# Mutating a minibinder against a Streptomyces protein

The target is a carboxymuconolactone decarboxylase family protein from Streptomyces. All structures and binding outcomes here are predictions, with no affinity measurements behind them.

Target sequence: MSGNLSARTAAAVALLKESPETLDGFLKLSAIFESTTLDPHSRETVILTVAERSQCHLCVDMHEGKMAALGPAPDPERLAAVRAFTLRVLAASGAVSDEDLADFAKAGYTRRNALEVVLGVGTYTLSTFANRLTRAA

Starting binder: QSYDELERQVLEALREFGASEETLRAARRFLDYVRENLPAEGFRANSPEGRRVFRRAFATVGELDYKASFLILIMLN

Modelled complex:
């Protein structure tokens, strides 16, 4: 391949370089998300839920790997709750029901955590959309 | 096929995006892991076997930061 990268890969890199603000924005948002009060297993669960919905296979592989590196979750039922809440946020474009909020709270998550899920959804929608856009041939 | 060439390309691109030397070393460890665990014939990130190897590589090289991980995804998809 010319330039030691495939033409598609070279085009993706070139497109990403057109907006350094997009990469910078993602990096800042991901650092903020990592500093939230959500525990690491919950954070990876939010990210995986977004990545799976976007059908970004390598994003899923990456975050499944990061989840595995965290070790076993101490409370898998709690992670099921944050996955369900994240799916509701995505399906309703944030307009979740009072019942959705109550179910999330029953699993031990706070109102602050609900906003932090929104932060994670936005951050990783940005990254998965950018990934798919830059891979477009 | 020429995995050494792909590795050089990825590391060069990471450097162009301003990756630190620490990040480049982690990225190299990640890419070396993938090379050691894929079939000799080629790099197929989206095959079932490739996806399993990538998942394990991300689990094994846990110090690969989110910046390098994001850029690697773009370059290897």
């Amino acid at each position: 391949m010319s330039g030691n990268l495939s033409a598609r890969t070279a085009a993706a890199v070139a497109l990403l370089k057109e907006s350094p603000e997009t990469l910078d924005g993602f990096l800042k948002l991901s650092a903020i998300f990592e500093s939230t009060t959500l525990d690491p297993h919950s954070r990876e669960t939010v990210i995986l839920t977004v990545a799976e919905r976007s059908q970004c296979h390598l994003c899923v592989d990456m975050h499944e790997g990061k989840m595995a590196a965290l070790g076993p979750a101490p409370d898998p039922e709690r992670l099921a709750a944050v996955r369900a809440f994240t799916l509701r946020v995505l399906a309703a474009s944030g307009a979740v029901s009072d019942e959705d909020l109550a179910d999330f709270a029953k699993a031990g998550y706070t109102r602050r955590n609900a906003l932090e899920v929104v932060l994670g959804v936005g951050t990783y929608t940005l990254s998965t959309f950018a990934n798919r856009l830059t891979r477009a041939a | 096929q020429s995995y050494d060439e792909l590795e050089r390309q990825v590391l060069e691109a990471l450097r162009e995006f301003g990756a630190s030397e620490e990040t480049l070393r982690a990225a190299r460890r990640f890419l070396d892991y993938v090379r050691e665990n894929l079939p000799a014939e080629g790099f197929r990130a989206n095959s079932p076997e490739g996806r399993r190897v990538f998942r394990r590589a991300f689990a094994t090289v846990g110090e690969l930061d989110y910046k390098a991980s994001f850029l690697i995804l773009i370059m290897l998809n």

The 77-residue binder presents three of its four helices to the target. Helix 1 meets target Val13, Leu16 and Lys17, while helix 3 runs along target Leu58, Asp61 and Met62. Helix 4 sets Phe70 against target Leu23 and Phe26, and the chain ends beside target Asn131.

Mutations are always in the binder. Each mutant is compared with the parent sequence, the best design up to that point.

## 1. Phe58→Asn

The binder's Phe58, in helix 3, rests against target Met62. With Asn there, the mutant underperforms in silico and cannot be placed reliably. A small polar amide is probably a poor partner for methionine's greasy side chain.

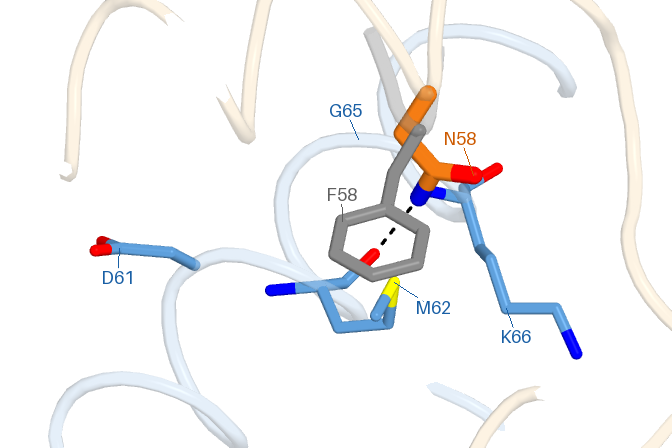
Phe58→Asn near target Asp61 and Met62, with the old side chain gray, the new one orange and target residues blue. Here and below, any dashes link polar atoms that lie close in one sampled model; the discussion ignores those that don't recur across predictions.

## 2. Gln9→Arg/Met75→Asp/Asn77→Gln

Gln9 has no lasting target contact, Met75 covers target Thr9 and Val13, and Asn77 touches target Leu58 and hydrogen-bonds to Asn131. The combination is predicted to be damaging, leaving the binding geometry uncertain. Charge on the largely nonpolar Thr9/Val13 patch is a plausible cause, though this mutant alone cannot establish that.

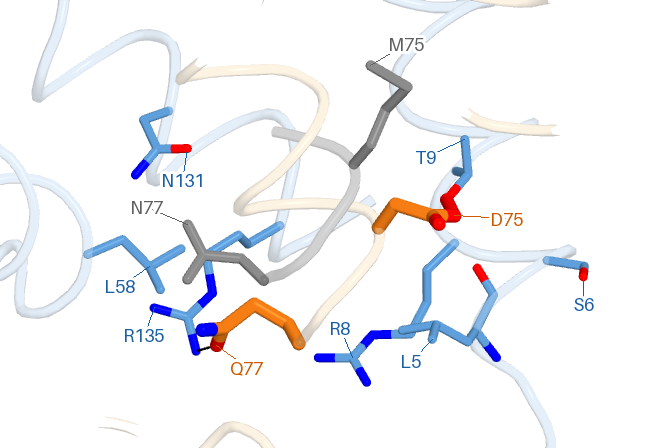
Met75→Asp and Asn77→Gln, with target Thr9, Leu58 and Asn131.

## 3. Tyr66→Phe/Ser69→Leu

In helix 4, Tyr66 lies against target Glu34 and Ser69 against target Met62. This pair underperforms in silico, with no dependable placement. Either losing a hydroxyl near the glutamate or crowding the methionine could be responsible.

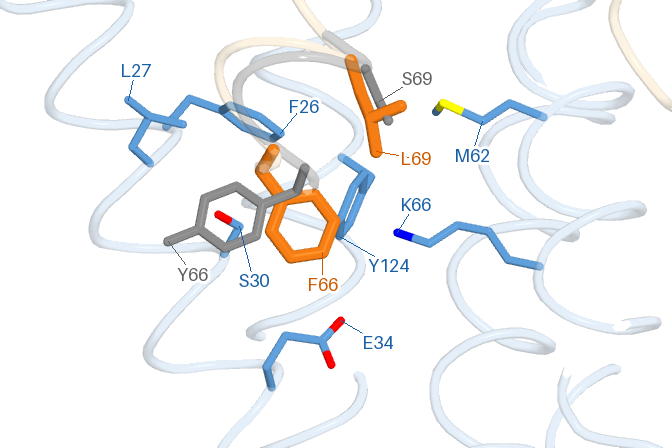
Tyr66→Phe/Ser69→Leu, with target Glu34 and Met62.

## 4. Lys67→Arg

Lys67 leans on target Leu27 from helix 4. Arg is predicted to be tolerated, without displacing the parent sequence. It keeps the contact, presumably because both residues offer a long aliphatic stem.

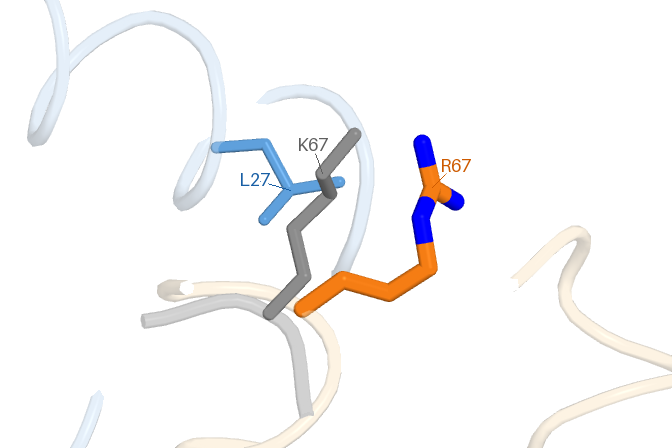
Lys67→Arg beside target Leu27.

## 5. Gln9→Arg/Asn77→Gln

Gln9 is again unengaged, and Asn77 sits by target Leu58 and Asn131. In silico the mutant runs about level with the parent sequence, which stays. Arg9 hydrogen-bonds to target Ser6, while Gln77 keeps the old partners and adds backbone hydrogen bonds with target Arg8 and Arg135. By comparison, Met75→Asp is the likely liability in mutant 2.

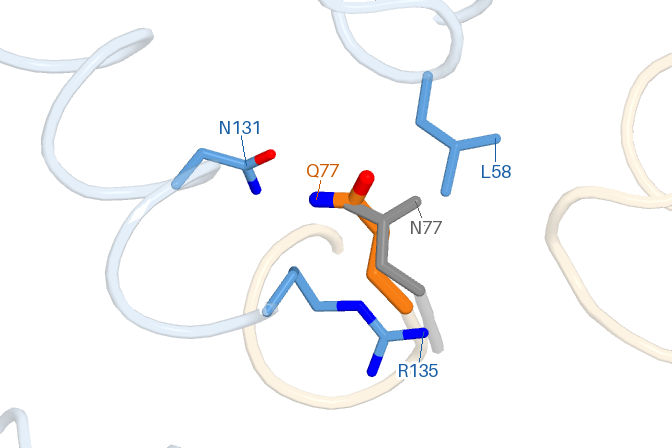
Asn77→Gln among target Leu58, Asn131 and Arg135.

## 6. Asn77→Gln

Here only the terminal Asn77, neighbor to target Leu58 and Asn131, is lengthened. The predicted effect is neutral, and the mutation is not kept. Gln77 reaches target Arg135 but gives up the Asn131 hydrogen bond, perhaps an even trade.

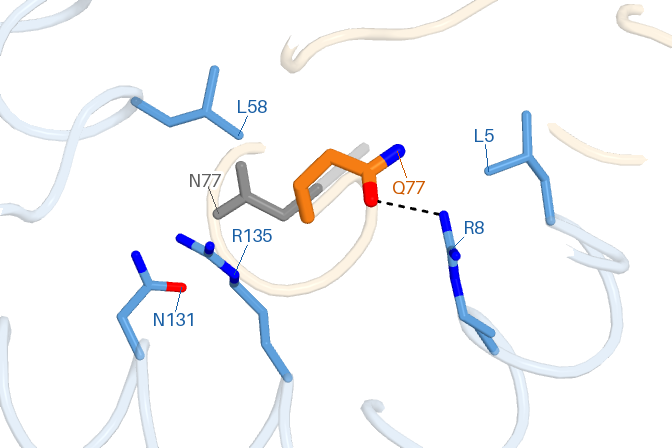
Asn77→Gln, with target Arg8, Leu58, Asn131 and Arg135.

## 7. Gln9→Glu/Arg51→Asn

Gln9 has no regular partner, whereas Arg51 in helix 3 touches target His57 and forms a salt bridge with Asp61. The mutant underperforms in silico, and its position on the target is unresolved. Short, neutral Asn cannot replace the salt bridge, although Glu9 may also contribute.

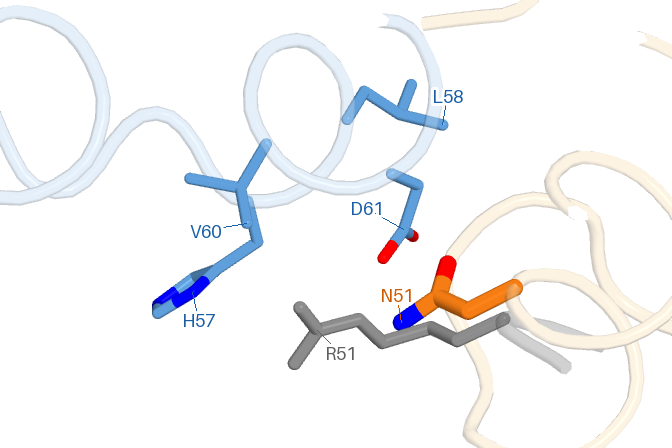
Arg51→Asn near target His57 and Asp61.

## 8. Phe54→Arg

Phe54, also in helix 3, contacts target Leu58. Arg is predicted to be advantageous and enters the parent sequence. It still lies against Leu58 and adds a salt bridge to target Asp61. Arginine seems suited to this boundary, with a stem for the leucine and a charged tip for the aspartate.

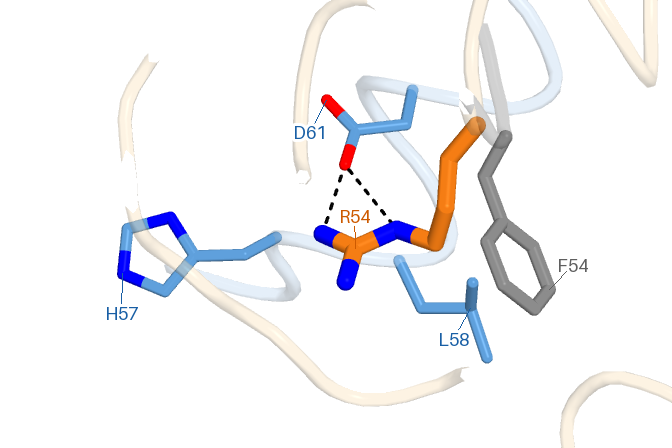
Phe54→Arg beside target Leu58 and Asp61.

## 9. Ser69→Ile/Asn77→Gln

Ser69 adjoins target Met62, and Asn77 now engages target Asn131 and Arg135. Together these mutations are predicted to be damaging, and no trustworthy arrangement emerges. As in mutant 3, position 69 may lack room for a larger residue, but neither mutant isolates it.

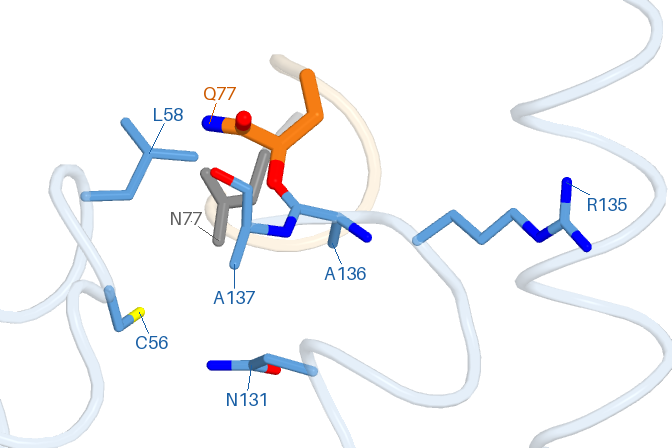
Asn77→Gln near target Leu58, Asn131 and Arg135.

## 10. Gln9→Asn/Glu41→Ala/Arg51→Tyr

In this parent sequence Gln9 hydrogen-bonds to target Ser6, the loop residue Glu41 stays clear of the target, and Arg51 pairs with target Asp61. The mutant underperforms badly in silico and cannot be positioned with confidence. Removing Arg51's charge is again a suspect, though the other mutations may share the blame.

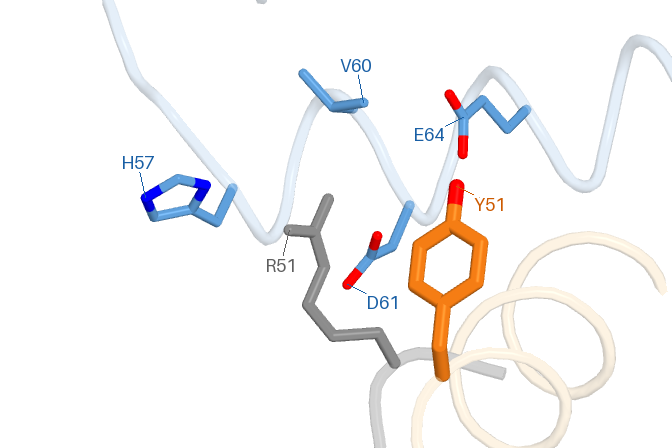
Arg51→Tyr overlaid on the parent sequence's pose, near target His57, Asp61 and Glu64.

## 11. Met75→Val

At the end of helix 4, Met75 touches target Thr9 and Val13, with a backbone hydrogen bond to Thr9. The Val mutant outperforms by a wide margin in silico and becomes the parent sequence. Val75 retains only the hydrogen bond, while binder Arg51 gains one to target His57. These contacts hardly explain so large a gain, but a compact, uncharged side chain may let the helix seat better.

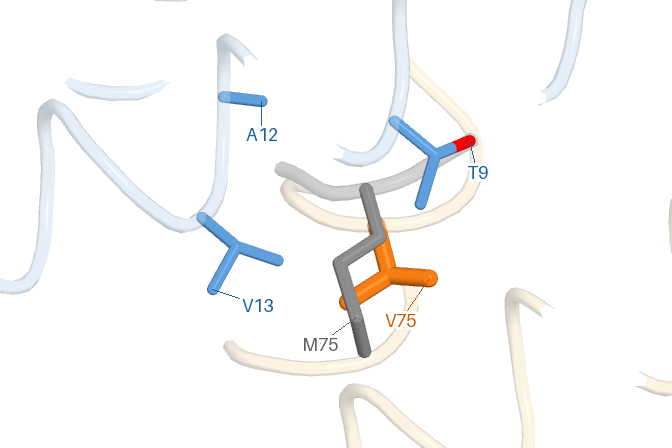
Met75→Val beside target Thr9, Ala12 and Val13.

## 12. Asn77→Gln

With Val75 in place, Asn77 touches only target Arg135. This time Gln is predicted to be severely damaging. It adds contact with target Leu58, but binder Tyr66 loses target Leu27 and Ala31, and binder Ser69 loses its hydrogen bond to target Lys66. The terminus may be shifting helix 4, in a way that depends on the surrounding sequence.

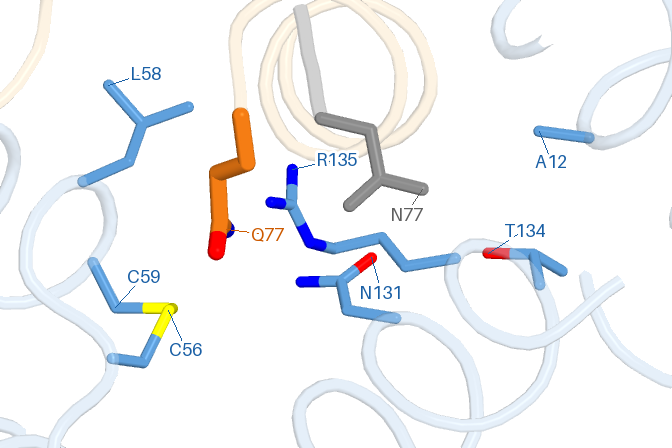
Asn77→Gln, with target Leu58, Asn131 and Arg135.

## 13. Gln9→Arg/Leu73→Ala/Asn77→Gln

Gln9 touches target Ser6 and Thr9, Leu73 nestles among target Leu58, Cys59 and Met62, and Asn77 meets target Arg135. In silico, the mutant falls far below the parent sequence. Arg9 keeps only Thr9, Ala73 keeps only Leu58, and Gln77 adds Leu58. Alanine probably underfills this hydrophobic site, but Asn77→Gln alone is already very costly in this background.

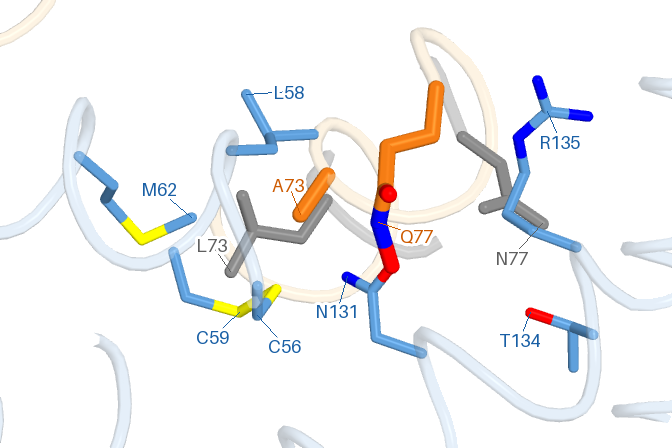
Leu73→Ala and Asn77→Gln, with target Leu58, Cys59, Met62 and Arg135.

## 14. Phe17→Thr/Arg54→Gln/Lys67→Ala

Phe17 covers target Val13, Leu16 and Lys17, Arg54 pairs with target Asp61, and Lys67 lies along target Leu27. Heavy damage is predicted, with no convincing bound structure. The mutations remove nonpolar surface and a charge across three helices, so their individual costs cannot be separated.

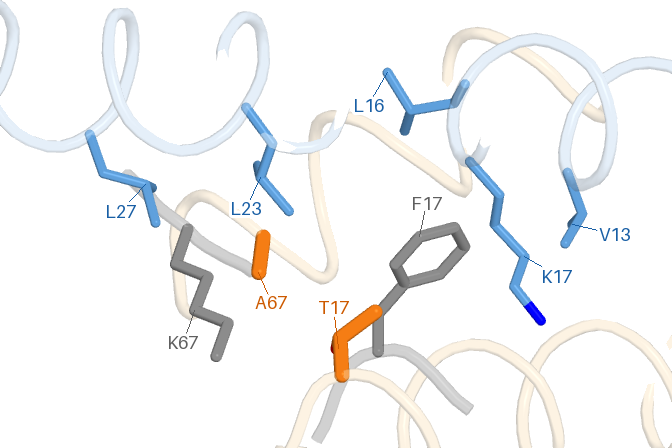
Phe17→Thr and Lys67→Ala overlaid on the parent sequence's pose, with target Val13, Leu16, Lys17 and Leu27.

## 15. Asn77→Met

Asn77, resting against target Arg135, becomes nonpolar. The mutant underperforms sharply in silico. Met77 moves to target Leu58 and Asn131, and binder Tyr66 and Ser69 lose the same contacts as in mutant 12. In this parent sequence, a longer terminal residue appears to disturb helix 4 whether it is polar or not.

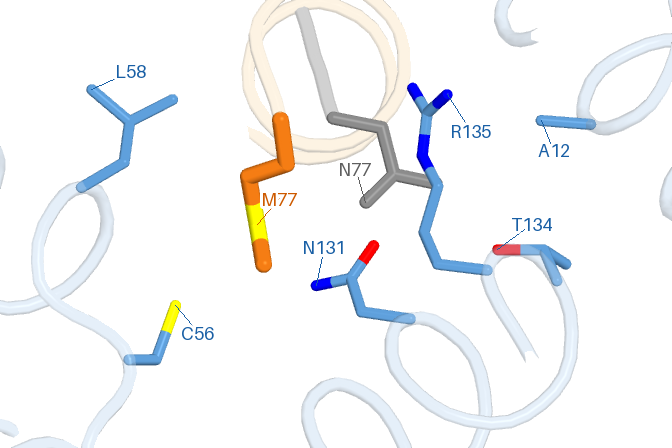
Asn77→Met among target Leu58, Asn131 and Arg135.

## 16. Gly50→Ala/Gly62→Ala/Asn77→Gln

Neither Gly50 in helix 3 nor Gly62 in the following loop holds a target contact, and Asn77 still touches target Arg135. The trio is predicted to be advantageous and is carried forward. Ala50 remains unengaged, Ala62 touches target Lys66 and makes a backbone hydrogen bond with it, and Gln77 contacts target Leu58 and Arg135 and hydrogen-bonds to Asn131. Since Gln77 alone is harmful here, one or both alanines seem to compensate, perhaps by stiffening the backbone.

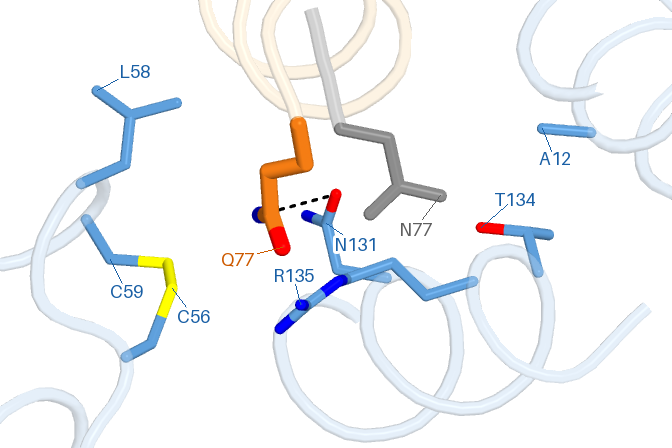
Asn77→Gln near target Leu58, Asn131 and Arg135.

## 17. Ala26→Leu/Arg44→Lys

Ala26 lies off the interface in helix 2, and the loop residue Arg44 just grazes target Leu5. This mutant outperforms in silico, becoming the parent sequence. Neither new residue contacts the target consistently, but binder Arg8 reaches target Asn4 and binder Gln9 hydrogen-bonds to target Ser6 and Thr9. The benefit looks indirect and cannot be assigned to either mutation.

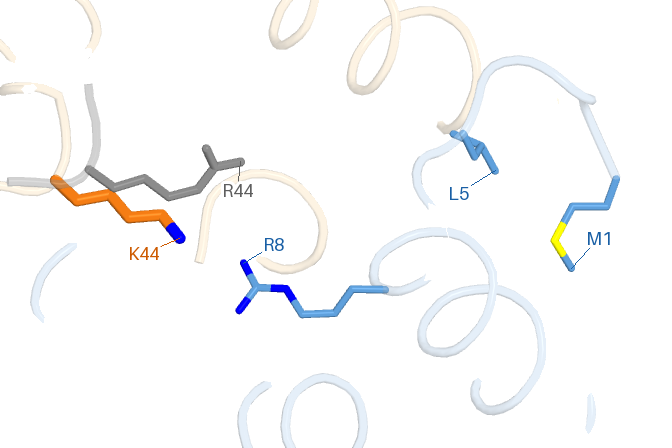
Arg44→Lys near target Met1, Leu5 and Arg8.

## 18. Arg8→Leu/Glu16→Asp/Phe58→Ile

Arg8 touches target Asn4, Glu16 meets target Met1 and Ser2 and forms a salt bridge with Lys17, and Phe58 spans target Asp61 and Met62. These mutations are predicted to be highly damaging. Leu8 disengages, Asp16 keeps just a backbone hydrogen bond with Lys17, and Ile58 contacts only Met62. Shorter side chains probably fail to reach their partners, although none is tested alone.

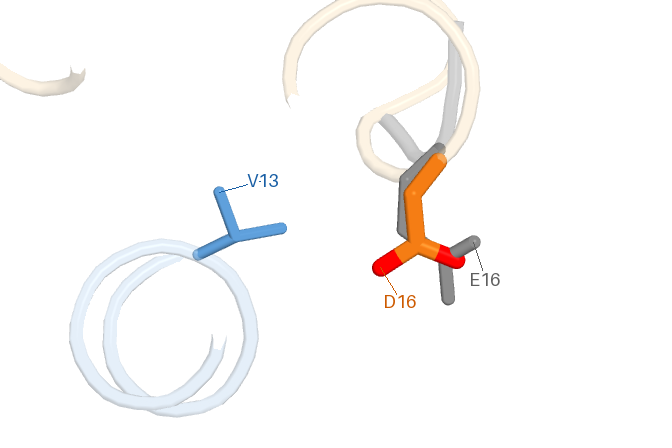
Glu16→Asp near target Val13, with the old binder overlaid on the new pose.

## What the target wants from a binder

The best design is mutant 17, carrying Ala26→Leu/Arg44→Lys/Gly50→Ala/Phe54→Arg/Gly62→Ala/Met75→Val/Asn77→Gln. It far outperforms the start in silico, with a confidently modelled interface.

Final binder: QSYDELERQVLEALREFGASEETLRLARRFLDYVRENLPAEGFKANSPEARRVRRRAFATVAELDYKASFLILIVLQ

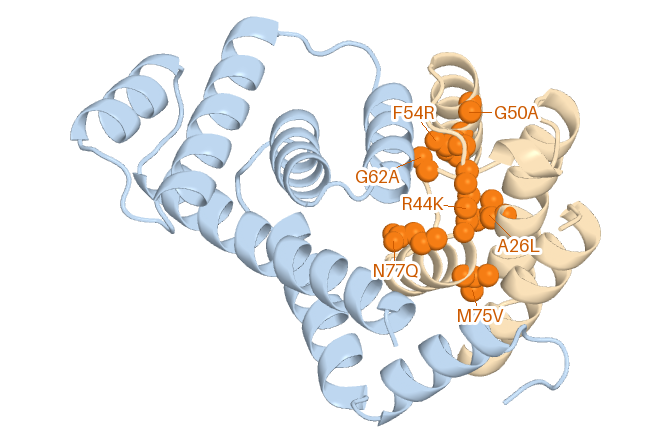
The final complex, with the target pale blue, the binder pale orange and side chains that differ from the start as orange spheres.

The predictions favor large hydrophobic residues at the center: binder Phe17 and Phe70 around target Leu16 and Leu23, and binder Phe58 and Leu73 against target Met62. Among these, only Phe58 is tested alone. They also favor arginines at binder positions 51 and 54 facing target Asp61, and compact, uncharged Val75 by target Thr9. Binder Glu16 pairs with target Lys17, Tyr66 hydrogen-bonds to target Glu34, and either Lys or Arg suits position 67.

The predictions argue against Asn at binder position 58 and Asp at 75 and, less directly, against enlarging Ser69, shortening Glu16 or Leu73, or neutralizing Arg51. Position 77 depends on context: Gln belongs to the best design alongside Ala50 and Ala62, but on its own it ranges from neutral to severely damaging.